Scientist: The binder covers a patch of strands and loops, rich in aromatic and other nonpolar side chains, on a DNA-binding protein from Dysgonomonas.

The target is: MNMDFELRPTCDISLKTWLNEKELMVYISLSQPKVREARESKGLPFFDLMGRIMYERTAVDAWIRKESKKSGISRK

The starting minibinder is: PSEMEYARMADEMLERLYRSLERDGIELPKSAEKHIEKVREKMIELLRNFPNARRQANELIDIFMDVLIEEVEAAQQ

Folding the sequences together gives this model.
Amino acid sequence: MNMDFELRPTCDISLKTWLNEKELMVYISLSQPKVREARESKGLPFFDLMGRIMYERTAVDAWIRKESKKSGISRK
Amino acid sequence: PSEMEYARMADEMLERLYRSLERDGIELPKSAEKHIEKVREKMIELLRNFPNARRQANELIDIFMDVLIEEVEAAQQ
């Protein structure tokens, strides 16, 4: 039984609200270049905190849903 | 929320940030005042653009504190 492992700080990104870039890469399963492309070209929401790029999880979730609708016929 | 409400919430976050600095034994120089104002402006911007941030103050305080310390240290270089 794996009852409490989701409380471990290094493994439970789904409980965090604000993610840095490494955490976002794990959360949405994209490489760093793909995250940058999404941020710069595909409207992935982010917040520039004086040079640190941060991502709010619920805004990312909404963005994922919007991207799924755009490619609903040819999604992969 | 109004702009006055965002500013009030940012001031509450700043109070928590100051308490965290005190708890950690971190003393800021007087020159830090301009950097603190920049952090406050960023807190307001974040609250305006990310409504859920109001409920996430504990998670955000450490992030803002680290950024403030980095800004102050860079200015002393």

Colleague: All structures and binding outcomes here are computed, not measured.

Scientist: Binder Glu70, in helix 3, forms a salt bridge with target Arg52. Does Glu70 to Asp improve complementarity?

Colleague: No, predicted binding worsens. The bridge survives, but binder Lys42, Gln56 and Glu59 lose contacts with target Leu49, Trp18 and Thr17, respectively. The shorter side chain may strain the fit.

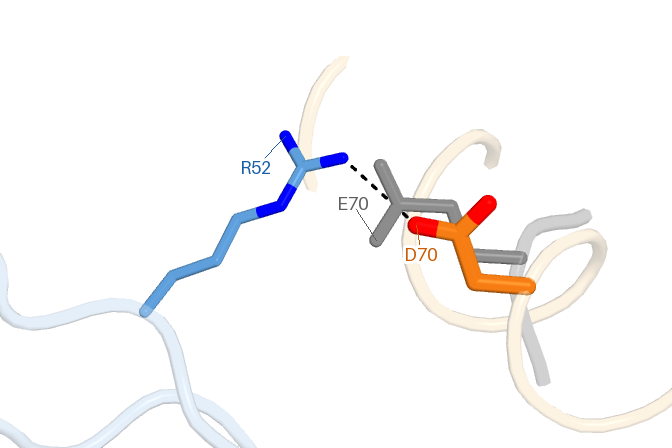
Glu70 to Asp beside target Arg52, with the old side chain gray, the new one orange and the target blue. In every panel, a dashed line is a polar contact in that particular model; the discussion ignores those that don't recur across predictions.

Scientist: In helix 2, Glu45 touches target Phe47, and Leu46 touches target Trp18 and Phe47. How would you rate Glu45 to Gln with Leu46 to Glu?

Colleague: Strongly negative for predicted affinity. No reliable pose emerges. A charge against aromatic rings could be costly, though neither substitution is isolated.

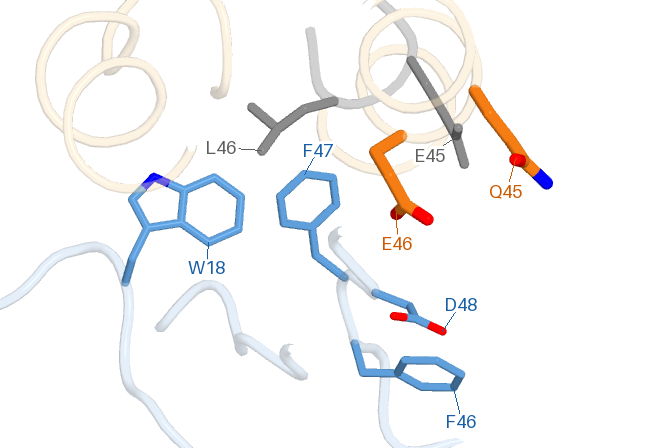
Leu46 to Glu and Glu45 to Gln, with target Trp18, Phe46, Phe47 and Asp48.

Scientist: Lys38, in helix 2, rests against target Met50. Is Lys38 to Glu an improvement or a liability?

Colleague: It improves predicted binding and becomes the running best. Glu38 still touches that methionine, while binder Lys42 leaves it. The contacts don't explain the gain.

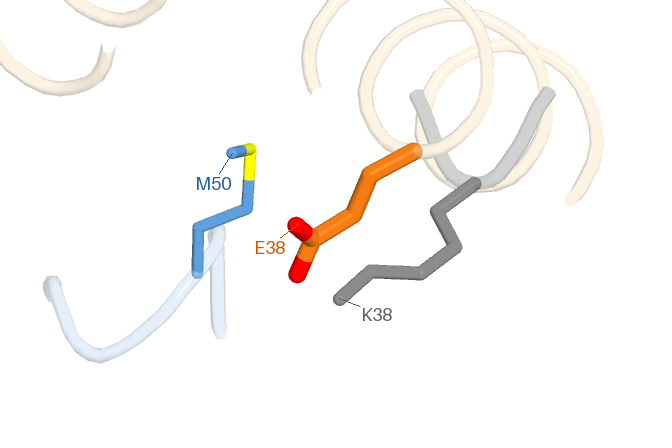
Lys38 to Glu beside target Met50.

Scientist: Binder loop residue Glu27 has no steady contact, and Val39 in helix 2 meets target Met50. Does Glu27 to Arg with Val39 to Leu weaken the interaction?

Colleague: No, the modelled interaction is essentially unaffected, so the running best stands. Arg27 finds no partner, and Leu39 apparently makes an equivalent nonpolar contact with the methionine.

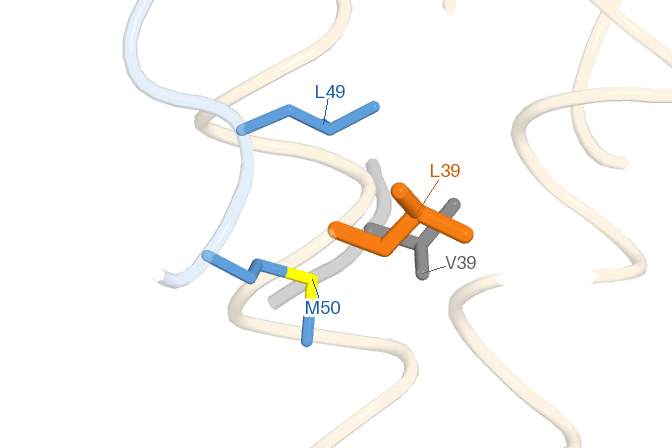
Val39 to Leu, with target Leu49 and Met50.

Scientist: Binder Leu46 lies against target Trp18 and Phe47, and the binder's loop residue Asn52 hydrogen-bonds to target Thr58. Does Leu46 to Phe with Asn52 to Asp improve the fit?

Colleague: No, predicted binding worsens sharply, and the binder's placement becomes uncertain. The ring may be too bulky, or losing asparagine's hydrogen-bond donor may matter.

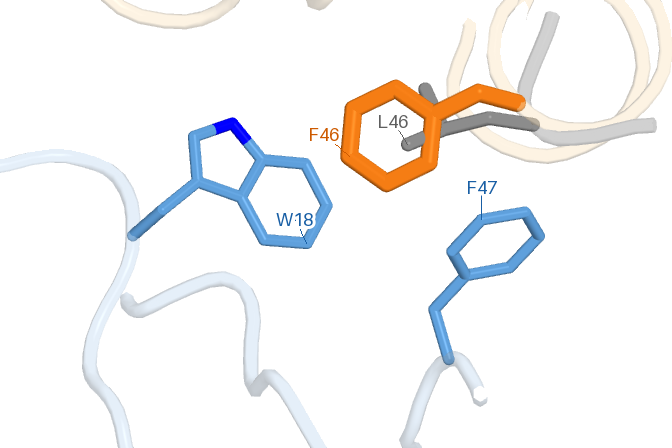
Leu46 to Phe, with target Trp18 and Phe47.

Scientist: In helix 3, Glu59 hydrogen-bonds to target Thr17 and the backbone there and at Trp18. Glu71 touches target Met50 and pairs with Arg52. How does Glu59 to Lys with Glu71 to Leu rate?

Colleague: Very negative, by prediction. Lys59 only grazes target Thr17, and Leu71 keeps just the methionine contact. Neither side chain accepts hydrogen bonds, so both losses could contribute.

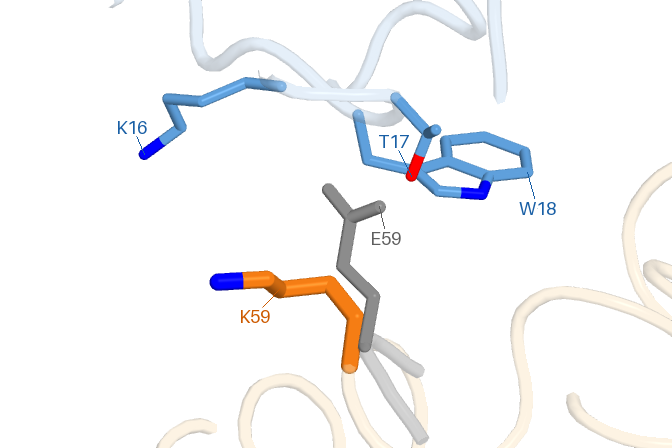
Glu59 to Lys, with target Lys16, Thr17 and Trp18.

Scientist: The binder's loop residue Phe50 sits against target Trp18, Phe47 and Glu56, while Glu70 pairs with target Arg52. Does Phe50 to His with Glu70 to Lys help or hurt?

Colleague: It helps predicted binding and becomes the running best. His50 hydrogen-bonds to target Thr58, while Lys70 has no steady partner. The binder shifts: its Ala32 meets target Met50, and its His35 bonds to the backbone of target Asp48, replacing contacts from binder Glu38, Val39 and Lys42. This new seating may explain the gain.

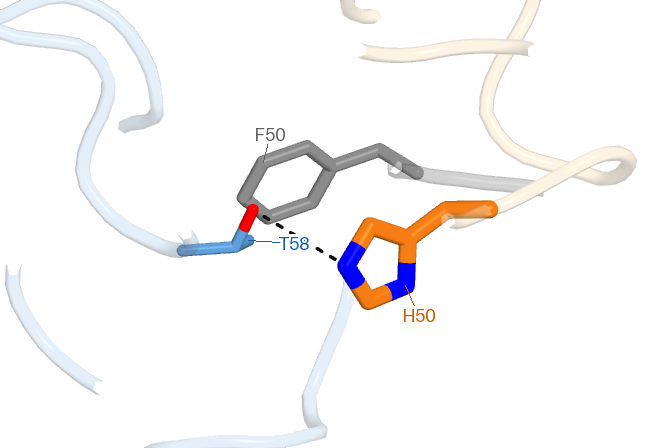
Phe50 to His beside target Thr58, with the old binder laid onto the new pose.

Scientist: Binder Glu71 bridges to target Arg52, while nearby Glu73 has no steady contact. Does Glu71 to Thr with Glu73 to Arg weaken the interaction?

Colleague: Yes, it is predicted to weaken greatly, with no dependable pose. Removing acids and adding a positive charge plausibly suits the target's arginine poorly.

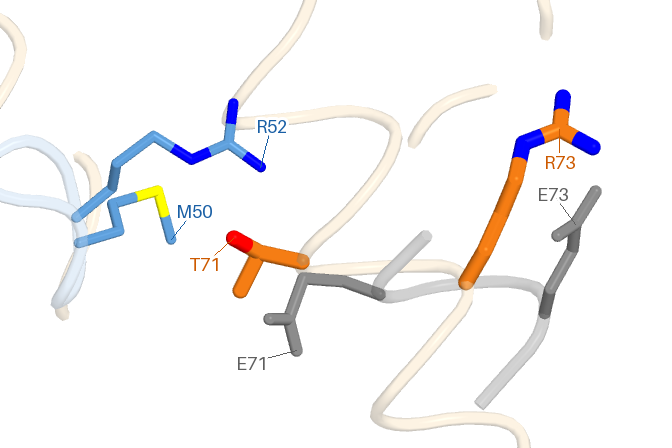
Glu71 to Thr and Glu73 to Arg, with target Met50 and Arg52.

Scientist: Binder His50 bonds to target Thr58, and Glu71 to target Arg52. Does His50 to Phe with Glu71 to Thr improve complementarity?

Colleague: No, computed binding worsens. Phe50 returns to target Trp18, Phe47 and Glu56, Thr71 touches target Met50, and helix 2 resumes its earlier contacts. Either lost polar link could be responsible.

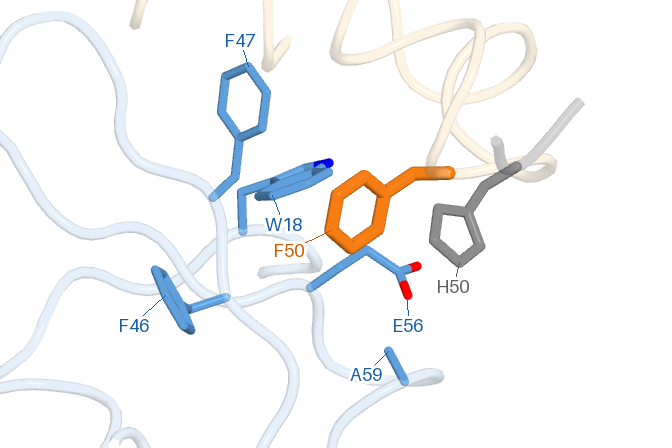
His50 to Phe, with target Trp18, Phe46, Phe47, Glu56 and Ala59, the old binder laid onto the new pose.

Scientist: Glu15, in helix 1, makes no lasting target contact. How would you rate Glu15 to Arg?

Colleague: Strongly negative in the prediction. Arg15 makes none either. Binder Ile63 gains target Met54, while binder His35 and Leu46 lose some contacts. The effect seems indirect, perhaps through overall charge or helix packing.

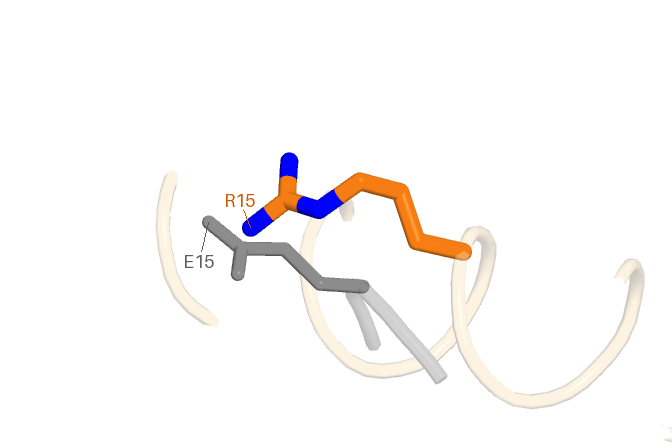
Glu15 to Arg, with no target residue close enough to draw.

Scientist: Binder Leu46 now touches target Thr17, Trp18 and Glu56, and Leu68 in helix 3 touches target Met50. Is Leu46 to His with Leu68 to Phe a gain or a liability?

Colleague: A severe predicted liability, leaving the pose unresolved. Rings may fit poorly where leucines sit, though either substitution could be responsible.

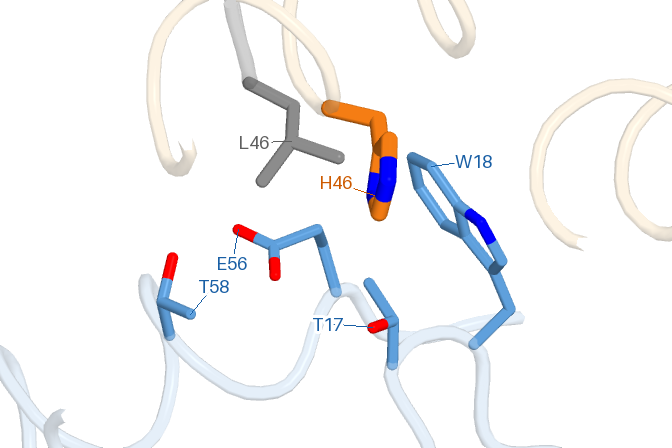
Leu46 to His, with target Thr17, Trp18, Glu56 and Thr58, the mutant laid onto the earlier design's pose.

Scientist: Binder Val39 now only brushes target Leu49, and Glu71 pairs with target Arg52. Does Val39 to Leu with Glu71 to Thr weaken the interaction?

Colleague: Yes, the modelled interaction weakens greatly. Both new residues touch target Met50, the salt bridge disappears, and the binder shifts, losing contacts at its Ala32 and His35. The added nonpolar contact apparently cannot compensate.

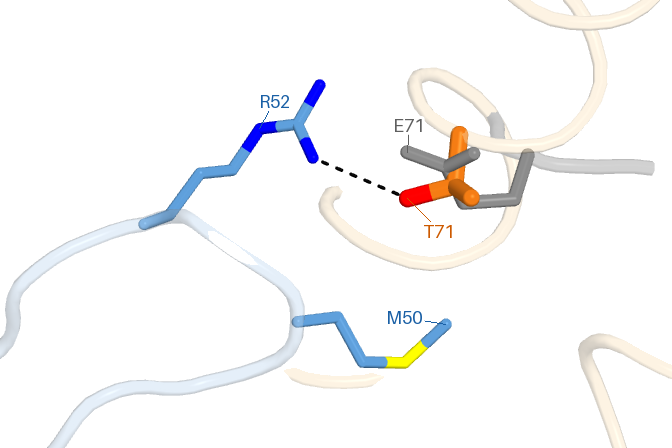
Glu71 to Thr, with target Met50 and Arg52.

Scientist: Does Glu71 to Thr alone, replacing that partner of target Arg52, improve the fit?

Colleague: No, predicted binding falls steeply. Thr71 touches target Met50, and helix 2 slips toward its earlier contacts. This substitution suffices for a large loss, suggesting the salt bridge holds the newer pose.

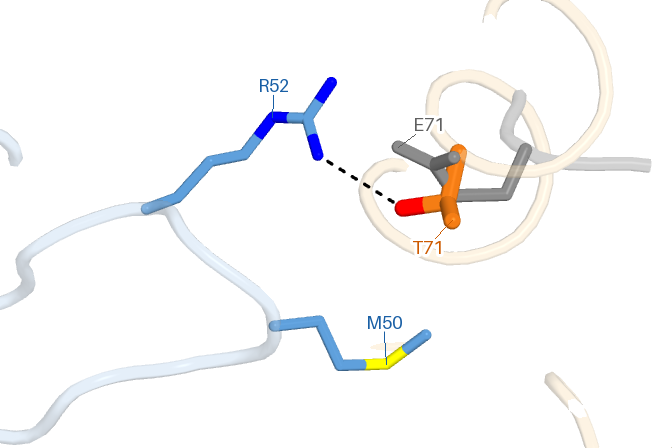
Glu71 to Thr as a single substitution, with target Met50 and Arg52.

Scientist: Binder His50 bonds to target Thr58, while Glu73 has no steady partner. How does His50 to Phe with Glu73 to Arg rate?

Colleague: Negative for affinity, most likely. Arg73 stays unpartnered, Phe50 returns to target Trp18, Phe47 and Glu56, and helix 2 reverts. Both mutants restoring phenylalanine lose the newer seating, which suggests histidine supports it.

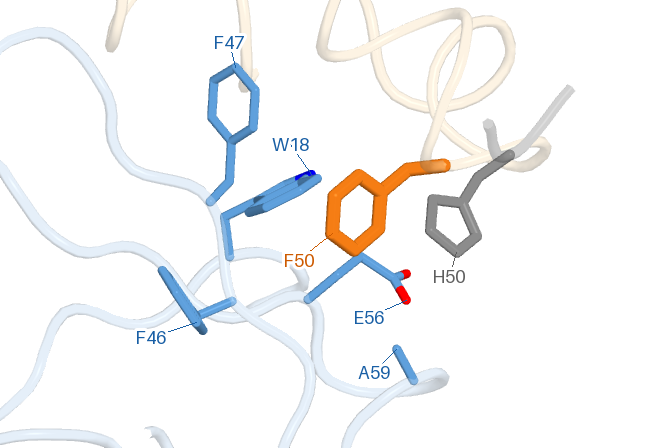
His50 to Phe, with target Trp18, Phe46, Phe47, Glu56 and Ala59, the old binder overlaid on the new pose.

Scientist: Phe64, in helix 3, lies against target Leu49 and Met50. Is Phe64 to Ala helpful or a liability?

Colleague: A major predicted liability, with no trustworthy placement. Alanine probably leaves a cavity against that nonpolar pair, and may loosen the binder's own core.

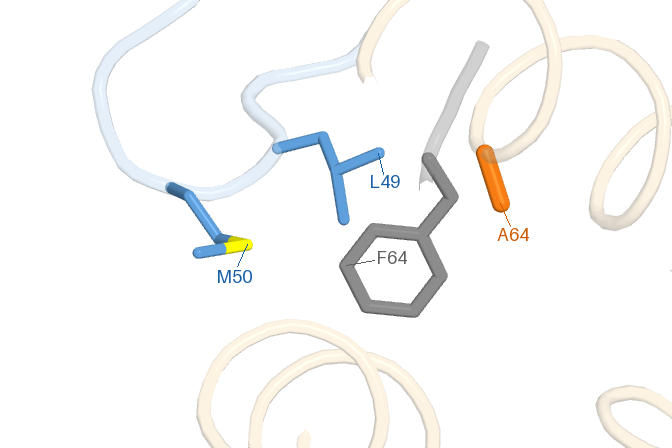
Phe64 to Ala, with target Leu49 and Met50.

Scientist: Binder Lys70 has no steady target contact. Does Lys70 to Glu weaken the interaction?

Colleague: No, predicted binding is about the same, and the running best stays. Glu70 regains its bridge to target Arg52, perhaps redundant beside binder Glu71. That points to Phe50 to His as the source of the earlier paired gain.

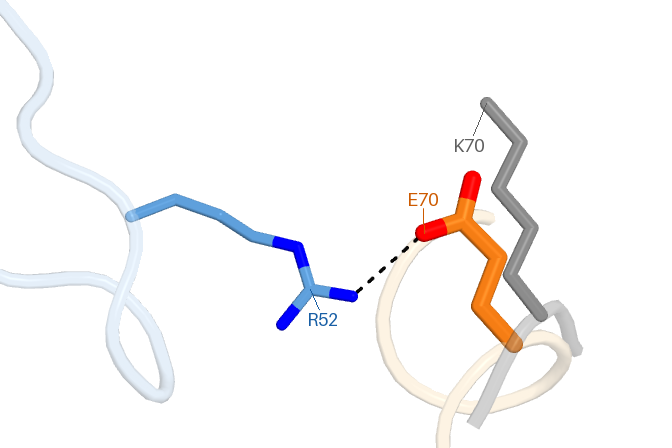
Lys70 to Glu beside target Arg52.

Scientist: Which design is best overall?

Colleague: The one carrying Lys38 to Glu, Phe50 to His and Glu70 to Lys, predicted to bind far better than the start.

Its sequence is: PSEMEYARMADEMLERLYRSLERDGIELPKSAEKHIEEVREKMIELLRNHPNARRQANELIDIFMDVLIKEVEAAQQ

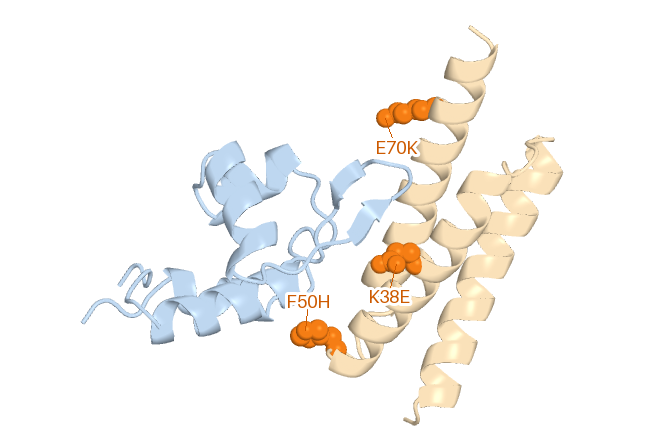
The final complex, target pale blue and binder pale orange, with side chains that differ from the start as orange spheres.

Scientist: So what does this target want from a binder?

Colleague: The predictions favor nonpolar cover for target Trp18, Phe47, Leu49 and Met50, supplied by binder Leu46, Leu60, Ile63, Val67, Leu68 and the bulky Phe64. Around that, they favor binder His50 bonding to target Thr58, His35 reaching the target backbone at Asp48 and Met50, and an acid at binder position 71 for target Arg52. Glutamate is preferred over lysine at binder position 38, while 70 accepts either.

They disfavor shrinking binder Phe64, removing the charge of Glu71, placing arginine at 15 and, in the starting pose, shortening Glu70. Replacing binder Leu46 or Glu59 also looks risky, though that evidence comes only from paired substitutions.